# Substitutions in a minibinder against a Lutibacter DUF922 protein

The target is a DUF922 domain-containing protein from Lutibacter, possibly one domain of it.

Target sequence: MSHGNIINKDSIIEWDENQKLTWSDFLDKPDENDSVGDALTSYKIEIVPSNVVVDENDRIQNFRNLTVKANFYKYHSWYIENTDDLLEHEQLHFDIAELFARKMRKEFIKMQNDNESKFDIYSNCYSRLWKECRIMQQQYDYETSHGREKAMNQKWFDKIRSEINKLNEYR

Starting binder sequence: ESIEALLEELEEIDPEDDDARMEQARRIHRAALERIRRSGGEEATRELSAAIFAAMSMYSEGFTTRRR

Co-folded model of the target and the binder:
């Protein structure tokens, strides 16, 4: 059964510039007791492939194959409201994850070109950029009141699109 | 300390506490590396390597900041 990874395909959406999220992709059940927000997007930036071996010298076998993917998790994401403006806000959170996936790919390629195979070098780079992603995610929500400040939200949308496009060679 | 127990501890750390989750992932990495050095077998190395990457995957899940 070569489709043994069908669970990943059915439970995640890889970021794709030509395929935007729709509310039908948010499959988790929200807590409707009003203590939570109007929607929640769950994402990861995942190192692939996951079957790479780290040897006794802390070196990644076949380190030139490492990359990352920004993935949206359907069964961890939910909504209470389904407006177009809210969906756009959730999409931008996912776009920010792709921006940082591209920053990680750029750094991974540089390390691969420098013949660097030590796992802790890759892990430290990943951790730093993951924290930067989390900080930018928080700043986005802070500056836009969770997407409600439309002028600022548009500025963020334009900024993130521009930054992703500057990193097109790392898609 | 078993790798499985360290992974279970990671799952219990607040997902918004990036520093604590990253530190637990470093503990798992160090423990797995020590066991790779002791065992040396190809299968054990693959299993422990999978634990290292699983720990990184577990701490990298982000959630949007909640709307009011």
């Amino acid at each position: 059964m070569s489709h043994g990874n069908i669970i990943n395909k059915d439970s995640i959406i890889e970021w794709d510039e030509n395929q935007k999220l729709t509310w039908s992709d948010f499959l988790d059940k929200p807590d409707e007791n009003d203590s939570v927000g109007d929607a929640l997007t769950s994402y990861k930036i995942e190192i692939v492939p996951s079957n790479v071996v780290v040897d006794e010298n802390d070196r990644i076998q076949n380190f030139r194959n490492l990359t990352v993917k920004a993935n949206f998790y359907k069964y961890h994401s939910w909504y209470i409201e389904n407006t177009d403006d809210l969906l756009e806000h959730e999409q931008l959170h996912f776009d920010i994850a792709e921006l940082f996936a591209r920053k990680m790919r750029k750094e991974f390629i540089k390390m691969q070109n420098d013949n660097e195979s030590k796992f802790d070098i890759y892990s430290n780079c990943y951790s730093r950029l993951w924290k930067e992603c989390r900080i930018m995610q928080q700043q986005y929500d802070y500056e836009t009141s969770h997407g409600r400040e439309k002028a600022m939200n548009q500025k963020w949308f334009d900024k993130i699109r521009s930054e992703i496009n500057k990193l097109n060679e790392y898609r | 300390e078993s790798i499985e127990a360290l992974l279970e501890e990671l799952e219990e750390i607040d997902p918004e506490d990036d520093d604590a989750r990253m530190e637990q992932a470093r503990r798992i990495h160090r423990a797995a590396l020590e066991r790779i050095r002791r065992s040396g077998g190809e299968e054990a190395t693959r299993e422990l390597s999978a634990a290292i990457f699983a720990a990184m995957s577990m701490y990298s899940e982000g959630f949007t900041t909640r709307r009011r």

All structures and binding outcomes described here were predicted by computer, and none was measured.

## Tyrosine 59 to leucine and glycine 62 to glutamate

Predicted affinity held level with that of the template, the best binder so far, which at this point was the starting design. In the binder's third helix, Tyr59 had rested on target Tyr126 and Trp130 and hydrogen-bonded to Ser127, whereas leucine made only a backbone hydrogen bond to Trp130. In the binder's strand, Glu62 kept glycine's backbone pairing with target Tyr43 and added packing and a salt bridge to target Arg134. Gain and loss may have cancelled, and neither substitution was kept.

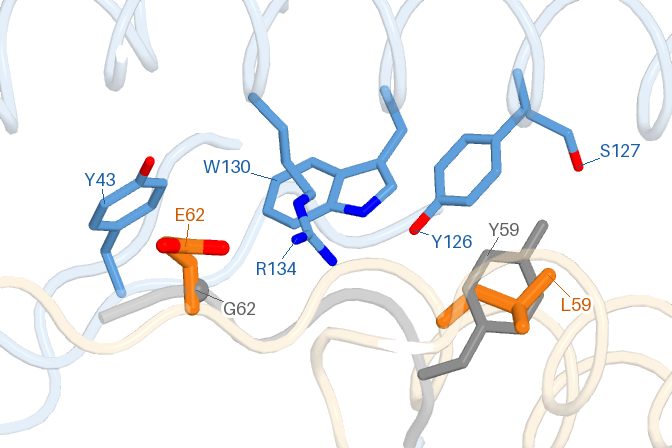
Tyrosine 59 to leucine and glycine 62 to glutamate near target Tyr43, Tyr126, Trp130 and Arg134, with old side chains gray, new ones orange and target residues blue. Each close-up shows one of several predicted models, with close polar atoms joined by dashes; only those that persist from model to model count as bonds in the text.

## Isoleucine 36 to glutamine

Computed binding went down. Ile36, in the binder's second helix, had packed against target Glu56, while glutamine only grazed target Val54. Binder Leu33 and Arg37 also lost contacts with Glu56, suggesting that isoleucine helped seat the helix against this target loop. The template kept it.

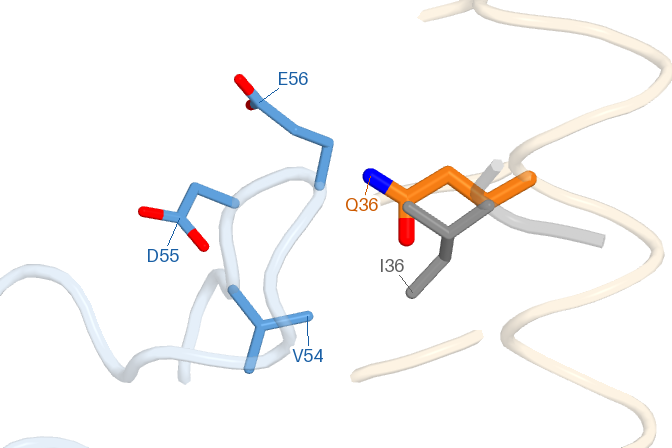
Isoleucine 36 to glutamine beside target Val54, Asp55 and Glu56.

## Isoleucine 52 to tryptophan and arginine 66 to threonine

This variant was expected to be a weaker binder and was dropped. In the third helix, Trp52 still met target Phe119 but traded Val54 for Ile47 and Val52. Binder Ser49 and Phe53 lost their hold on target Val54 too, perhaps displaced by the large ring. Strand position 66 made only glancing contact before and after, although its share in the result could not be separated.

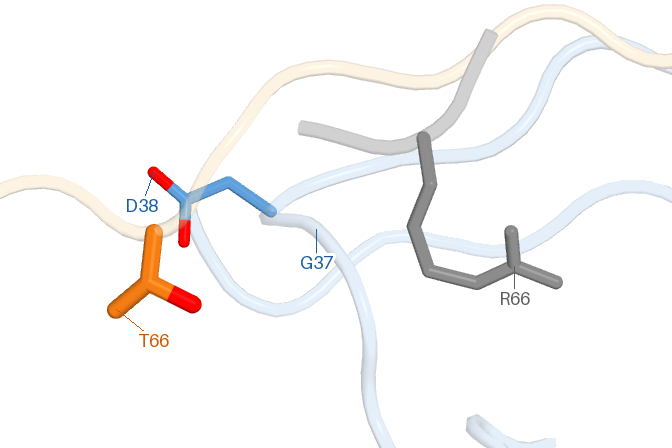
Arginine 66 to threonine near target Gly37 and Asp38, with the old binder laid onto the new pose.

## Leucine 33 to serine and arginine 67 to valine

Predicted affinity fell sharply, and the template stood. Leu33 in the second helix had packed against target Glu56 and Asp58, and Arg67 in the strand against target Asp38 and His146. Both replacements were shorter and may have given up that packing, but the variant could not be placed reliably on the target, so its contacts were unknown.

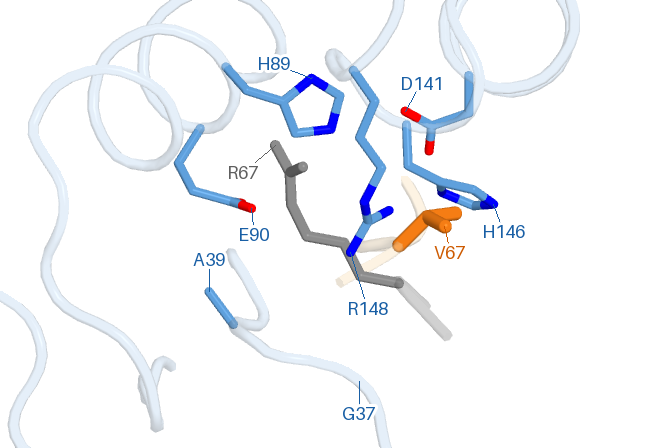
Arginine 67 to valine near target Gly37, His146 and Arg148, with the variant laid onto the earlier design's pose.

## Glutamate 16 to aspartate and serine 49 to leucine

The variant was predicted to bind much more weakly and was discarded. Asp16, in a binder loop, formed a salt bridge with target Arg134, which glutamate had hardly reached. In the third helix, Ser49 had hydrogen-bonded to the backbone of target Val54. Leucine, lacking a hydroxyl, packed on that valine instead, while binder Ile52 and Phe53 lost contact with it. This disturbance seemed the likelier cause.

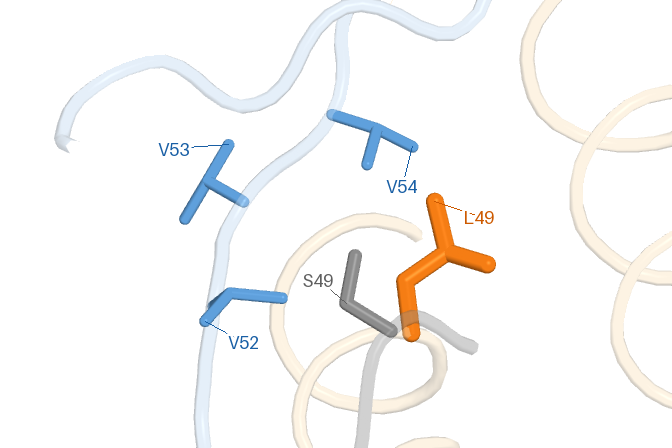
Serine 49 to leucine beside target Val52, Val53 and Val54.

## Serine 60 to proline

Computed binding went down, so serine stayed. In the loop between the binder's third helix and its strand, Ser60 had hydrogen-bonded to target Tyr126 and packed against Tyr126 and Trp130. Proline retained only the Trp130 contact. Losing the hydroxyl probably mattered, as might stiffening the backbone.

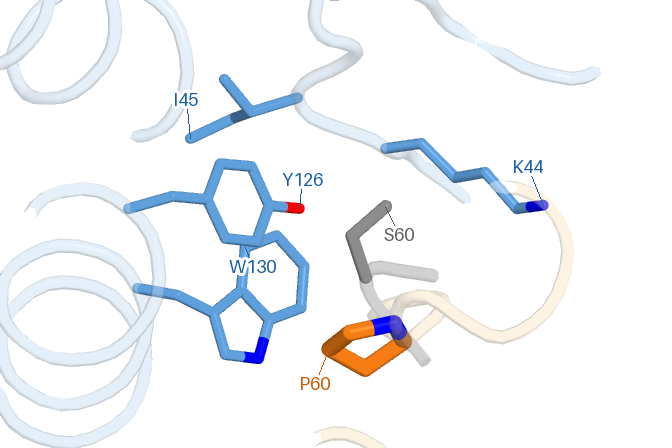
Serine 60 to proline near target Lys44, Ile45, Tyr126 and Trp130.

## Isoleucine 36 to arginine and arginine 46 to tyrosine

This pair was expected to make a far weaker binder and was not adopted. Arg36 still packed on target Glu56 and added backbone contacts through hydrogen bonds to target Val54 and Asp55. As with glutamine, however, binder Leu33 and Arg37 lost contacts with Glu56, so the new bonds may have cost the helix its fit. In the third helix, Arg46 had brushed target Val53, and tyrosine found no lasting partner.

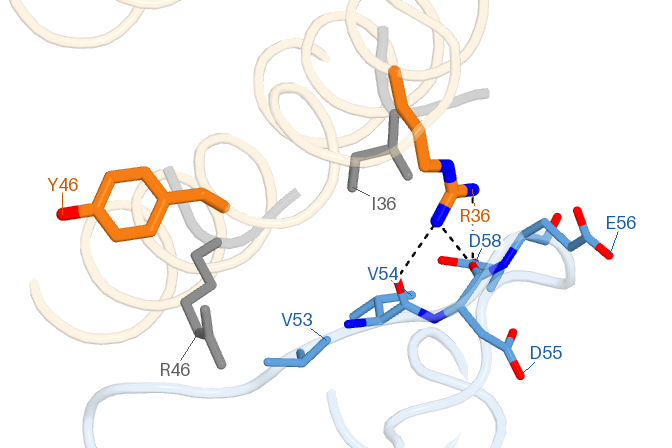
Isoleucine 36 to arginine and arginine 46 to tyrosine near target Val53 through Glu56.

## Glutamate 16 to tryptophan and leucine 33 to tryptophan

Predicted affinity fell steeply, leaving the template unchanged. Trp16 left the vicinity of target Arg134 for Ser42, Lys44, Tyr73 and His76, while Trp33 added target Asn57 to leucine's partners. Meanwhile binder Arg37 lost its hydrogen bond to target Glu56, and binder Ile52 its packing on target Val54. The bulky rings may have won contacts by disturbing the existing fit.

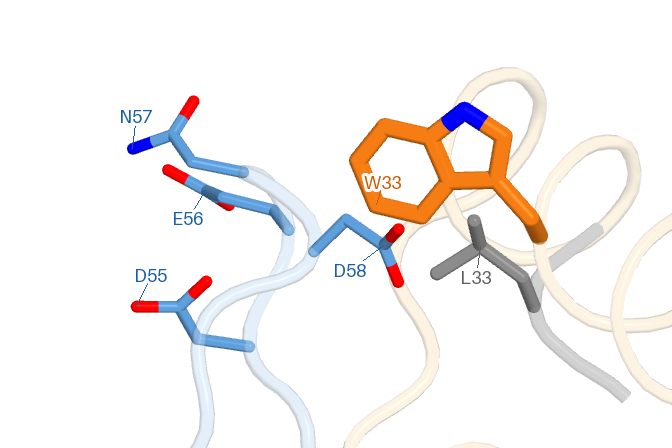
Leucine 33 to tryptophan beside target Asp55, Glu56, Asn57 and Asp58.

## Arginine 46 to leucine and arginine 66 to tyrosine

The variant was predicted to bind more weakly and was set aside. Both arginines had been marginal to the interface, whereas Leu46 packed on target Asn51 and Tyr66 on target Asp38. Yet binder Ser49 lost its packing on target Val53, and binder Phe53 on target Val54. A shifted third helix may have outweighed the gains.

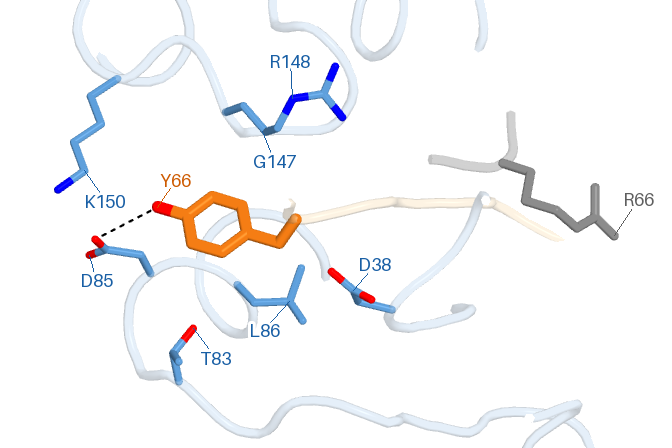
Arginine 66 to tyrosine near target Asp38, Leu86 and Arg148, with the old binder laid onto the new pose.

## Isoleucine 36 to tyrosine and glutamate 61 to arginine

Computed binding went down a long way, and both substitutions were rejected. Tyrosine replaced the compact side chain resting on target Glu56. Arginine reversed the charge of a strand residue that had hydrogen-bonded to target Ser42 and His76 and packed on Lys44. No dependable arrangement of the complex emerged to show which change mattered.

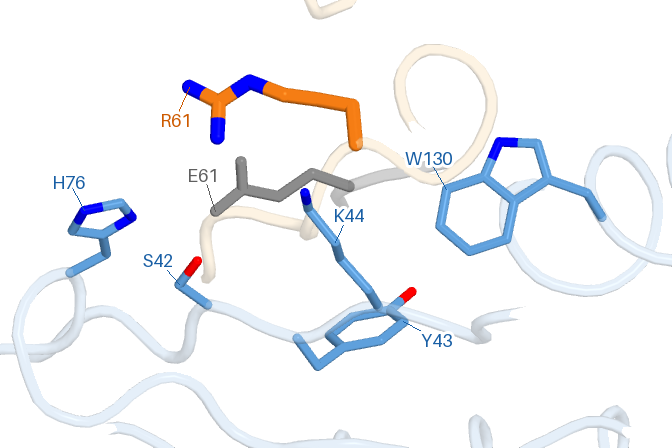
Glutamate 61 to arginine near target Ser42, Lys44 and His76.

## Aspartate 19 to phenylalanine and arginine 68 to leucine

This variant was expected to be a much weaker binder and was not kept. Asp19 in the second helix had formed a salt bridge with target Lys131, which phenylalanine could not reproduce. The binder's terminal Arg68 had lain against the like-charged target Arg148. The lost salt bridge was a plausible cause, but the variant's placement was too uncertain to tell.

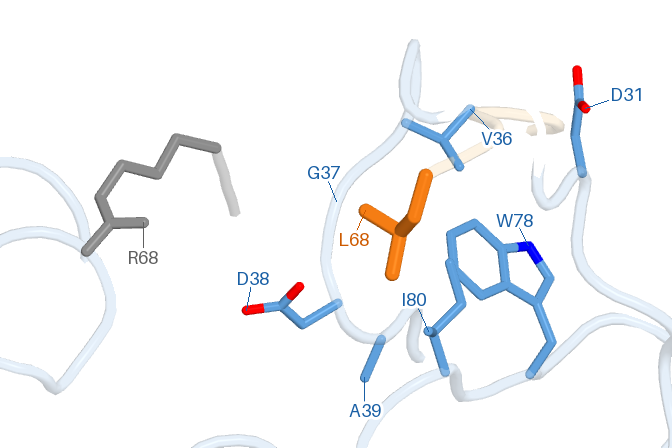
Arginine 68 to leucine near target Val36, Asp38 and Trp78, with the variant laid onto the earlier design's pose.

## Histidine 29 to arginine

Predicted affinity fell, and histidine remained. In the second helix, His29 had hydrogen-bonded to target Asp58 and packed on Phe119. Arginine kept the packing and made a salt bridge with Asp58, but binder Met22 lost target Lys131 and binder Leu33 lost target Glu56. The longer side chain may have nudged the helix despite its complementary charge.

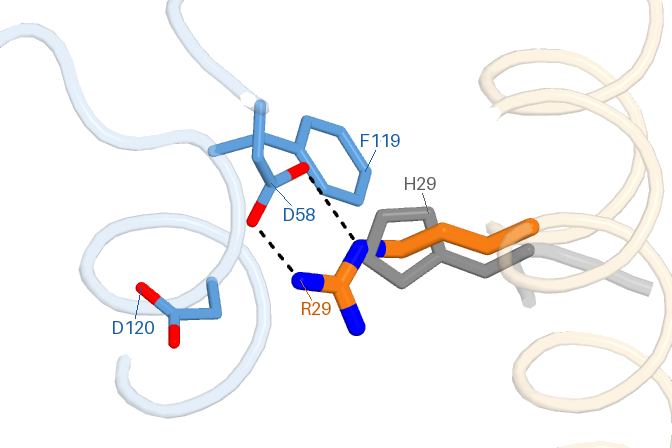
Histidine 29 to arginine beside target Asp58, Phe119 and Asp120.

## Threonine 65 to serine

Computed binding stayed about the same, as did the template. Both residues hydrogen-bonded to target His146 through the backbone of the binder's strand, so threonine's methyl group apparently contributed little.

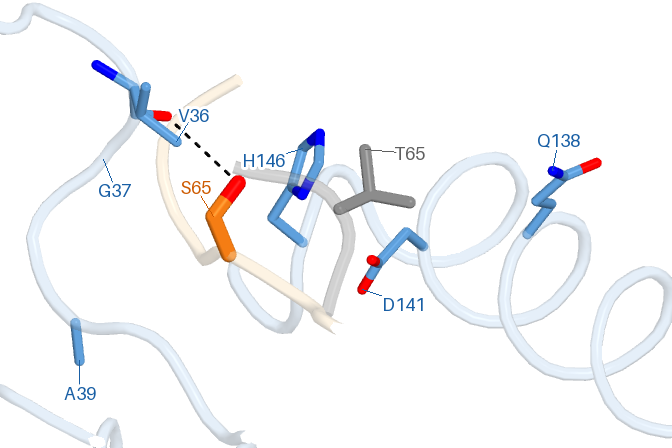
Threonine 65 to serine near target Val36, Ala39 and His146.

## Threonine 64 to glutamate and threonine 65 to arginine

The variant was predicted to bind about as tightly as the template and did not replace it. Glu64 preserved the strand's pairing with target Thr41 and its packing on His93. It also reached target Tyr43 and Gln137 and formed a salt bridge with Arg134, though it approached the like-charged Asp141. Arg65 kept the backbone bond to target His146 and added packing on Leu40. The contacts did not clearly explain the lack of gain.

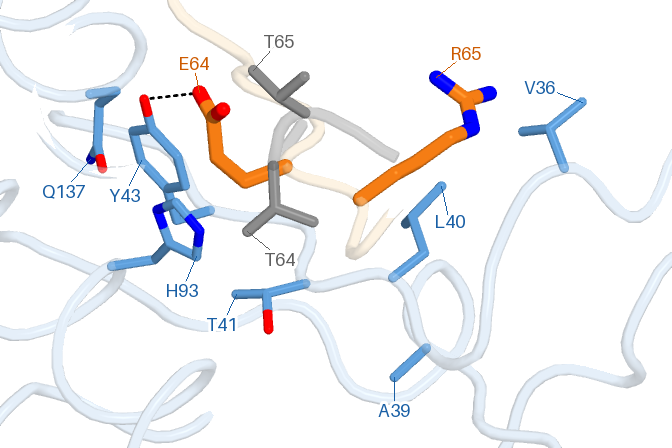
Threonine 64 to glutamate and threonine 65 to arginine near target Leu40, Thr41, Tyr43 and His93.

## Glutamate 61 to arginine

Predicted affinity was essentially unchanged, and the template kept glutamate. Arginine gave up the hydrogen bonds to target Ser42 and His76 and merely skimmed Ser42 and Tyr43, so those bonds appeared dispensable. The earlier large drop therefore probably arose from tyrosine at binder position 36, alone or in combination.

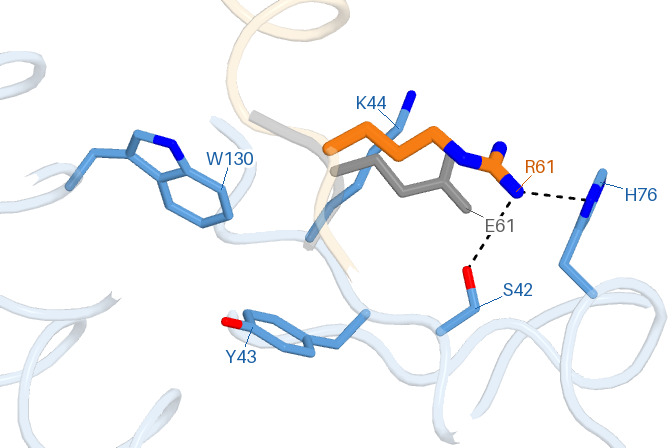
Glutamate 61 to arginine near target Ser42, Tyr43, Lys44 and His76.

## Serine 49 to tyrosine

Computed binding went down sharply, so serine was retained. Tyrosine packed on target Val52, Val54 and Phe119 and hydrogen-bonded to Asp58. Like leucine, though, it gave up serine's bond to the Val54 backbone, and binder Phe53 again lost contact with that valine. The site seemed to suit a small hydrogen-bond donor.

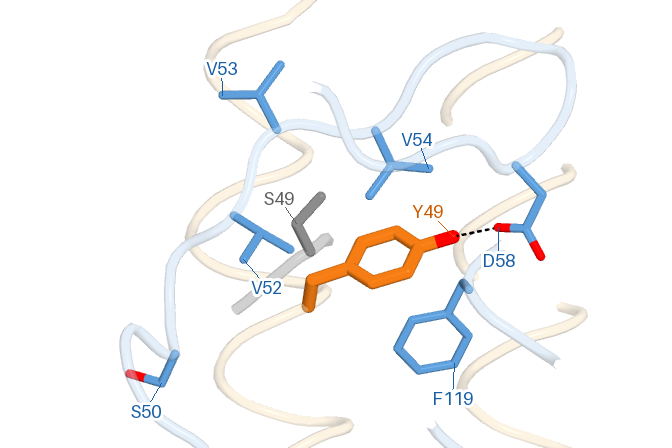
Serine 49 to tyrosine near target Val52, Val54, Asp58 and Phe119.

## Isoleucine 52 to methionine and serine 57 to asparagine

This variant was predicted to bind more tightly and became the template. Met52 kept isoleucine's packing on target Val54 and Phe119, its flexible chain perhaps fitting where tryptophan had not. Further along the third helix, Ser57 had hydrogen-bonded to target Lys44, whereas asparagine packed on target Glu46 and Ile47 and bonded to the Ile47 backbone. Its amide suited the edge of a strand, but neither substitution was tested alone.

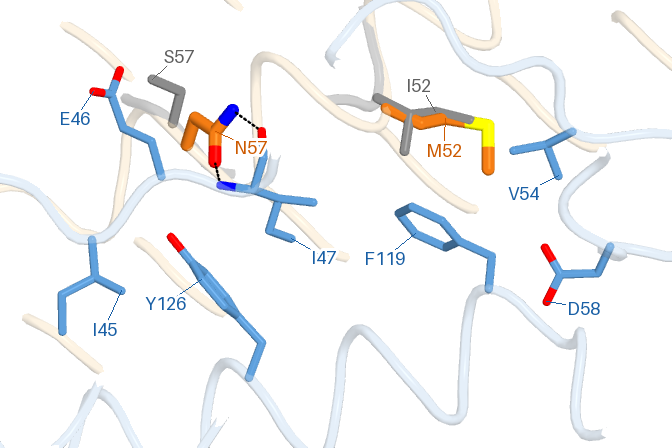
Isoleucine 52 to methionine and serine 57 to asparagine near target Glu46, Ile47, Val54 and Phe119.

## Threonine 64 to glutamate

Predicted affinity rose, and Glu64 joined Met52 and Asn57 in the template. Glutamate kept threonine's contacts with target Thr41 and His93, and again added a hydrogen bond to Tyr43, packing on Tyr43 and Gln137, and a salt bridge with Arg134. These apparently outweighed the nearby negative charge of target Asp141. The earlier neutral result had involved another template and an accompanying substitution, and either could explain the difference.

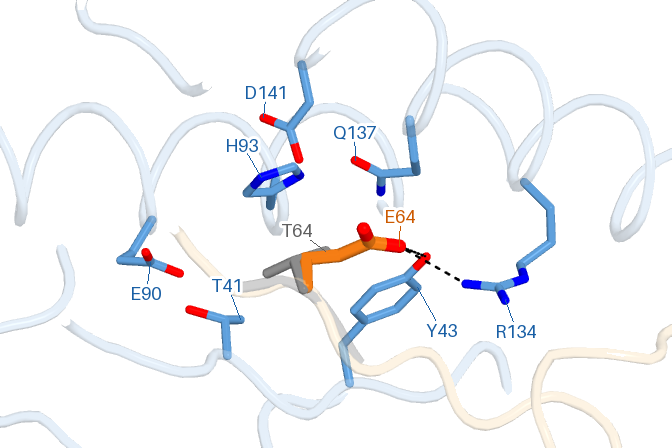
Threonine 64 to glutamate among target Thr41, Tyr43, His93, Arg134 and Asp141.

## Threonine 65 to arginine and arginine 67 to proline

The variant was expected to be a stronger binder, and both substitutions were carried forward. Arg65 exchanged threonine's backbone bond to target His146 for packing on Val36, Gly37 and Leu40. Pro67 kept arginine's packing on target His146 and its backbone bond to Arg148. Binder Arg66 also gained target His89, and binder Glu16 a salt bridge to target Arg134. Proline may have steadied the strand's end, but the credit could not be divided.

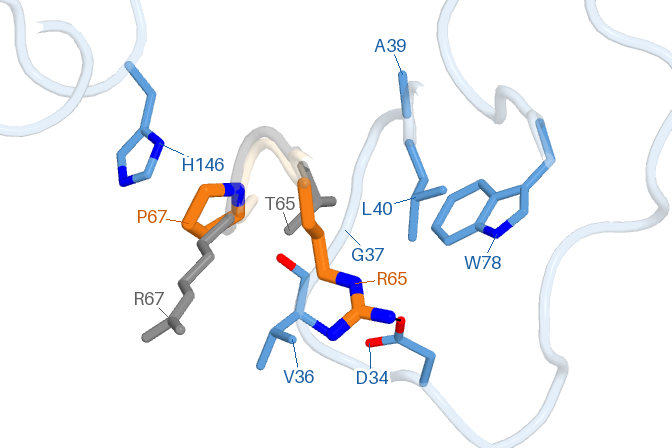
Threonine 65 to arginine and arginine 67 to proline near target Val36, Gly37, Leu40 and His146.

## What the predictions favor for this target

The last variant was the best overall, carrying Met52, Asn57, Glu64, Arg65 and Pro67. It was predicted to bind far more tightly than the starting design, with a confidently modelled interface.

Final binder sequence: ESIEALLEELEEIDPEDDDARMEQARRIHRAALERIRRSGGEEATRELSAAMFAAMNMYSEGFERRPR

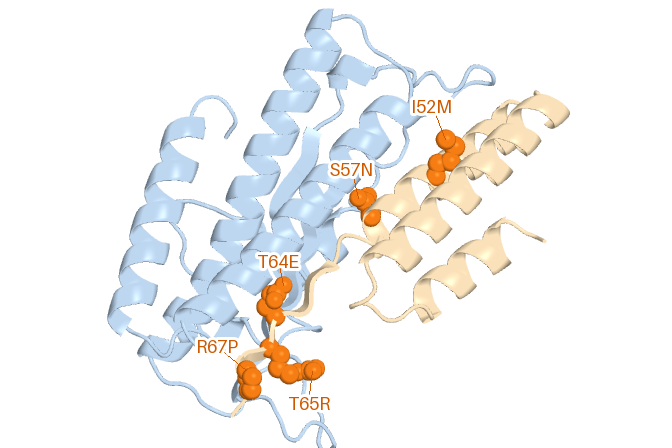
The final complex, with the target pale blue, the binder pale orange and side chains that differ from the start as orange spheres.

In the third helix, the predictions favored hydrophobic Met52, Phe53 and Met56 against the target surface formed by Ile47, Val54, Phe119 and Tyr126. Around them they favored small polar binder residues: Ser49 bonding to the backbone of target Val54, Asn57 to that of target Ile47, and Ser60 to target Tyr126.

In the second helix, they favored His29 at target Asp58, and aliphatic Leu33 and Ile36 with Arg37 against target Glu56. Acidic binder residues at 16, 18 and 19 complemented target Arg134 and Lys131.

The binder's strand paired with the backbones of target Tyr43, Thr41 and Ala39. Here the predictions favored glutamate at 64, reaching target Arg134, and the combination of Arg65 and Pro67, while position 61 tolerated charge reversal.

They disfavored larger residues at 49, arginine at 29, proline at 60 and every replacement tried at 33 and 36, some tested only in pairs. Added contacts often came with weaker predicted binding when the helices lost their hold on target Val54 or Glu56.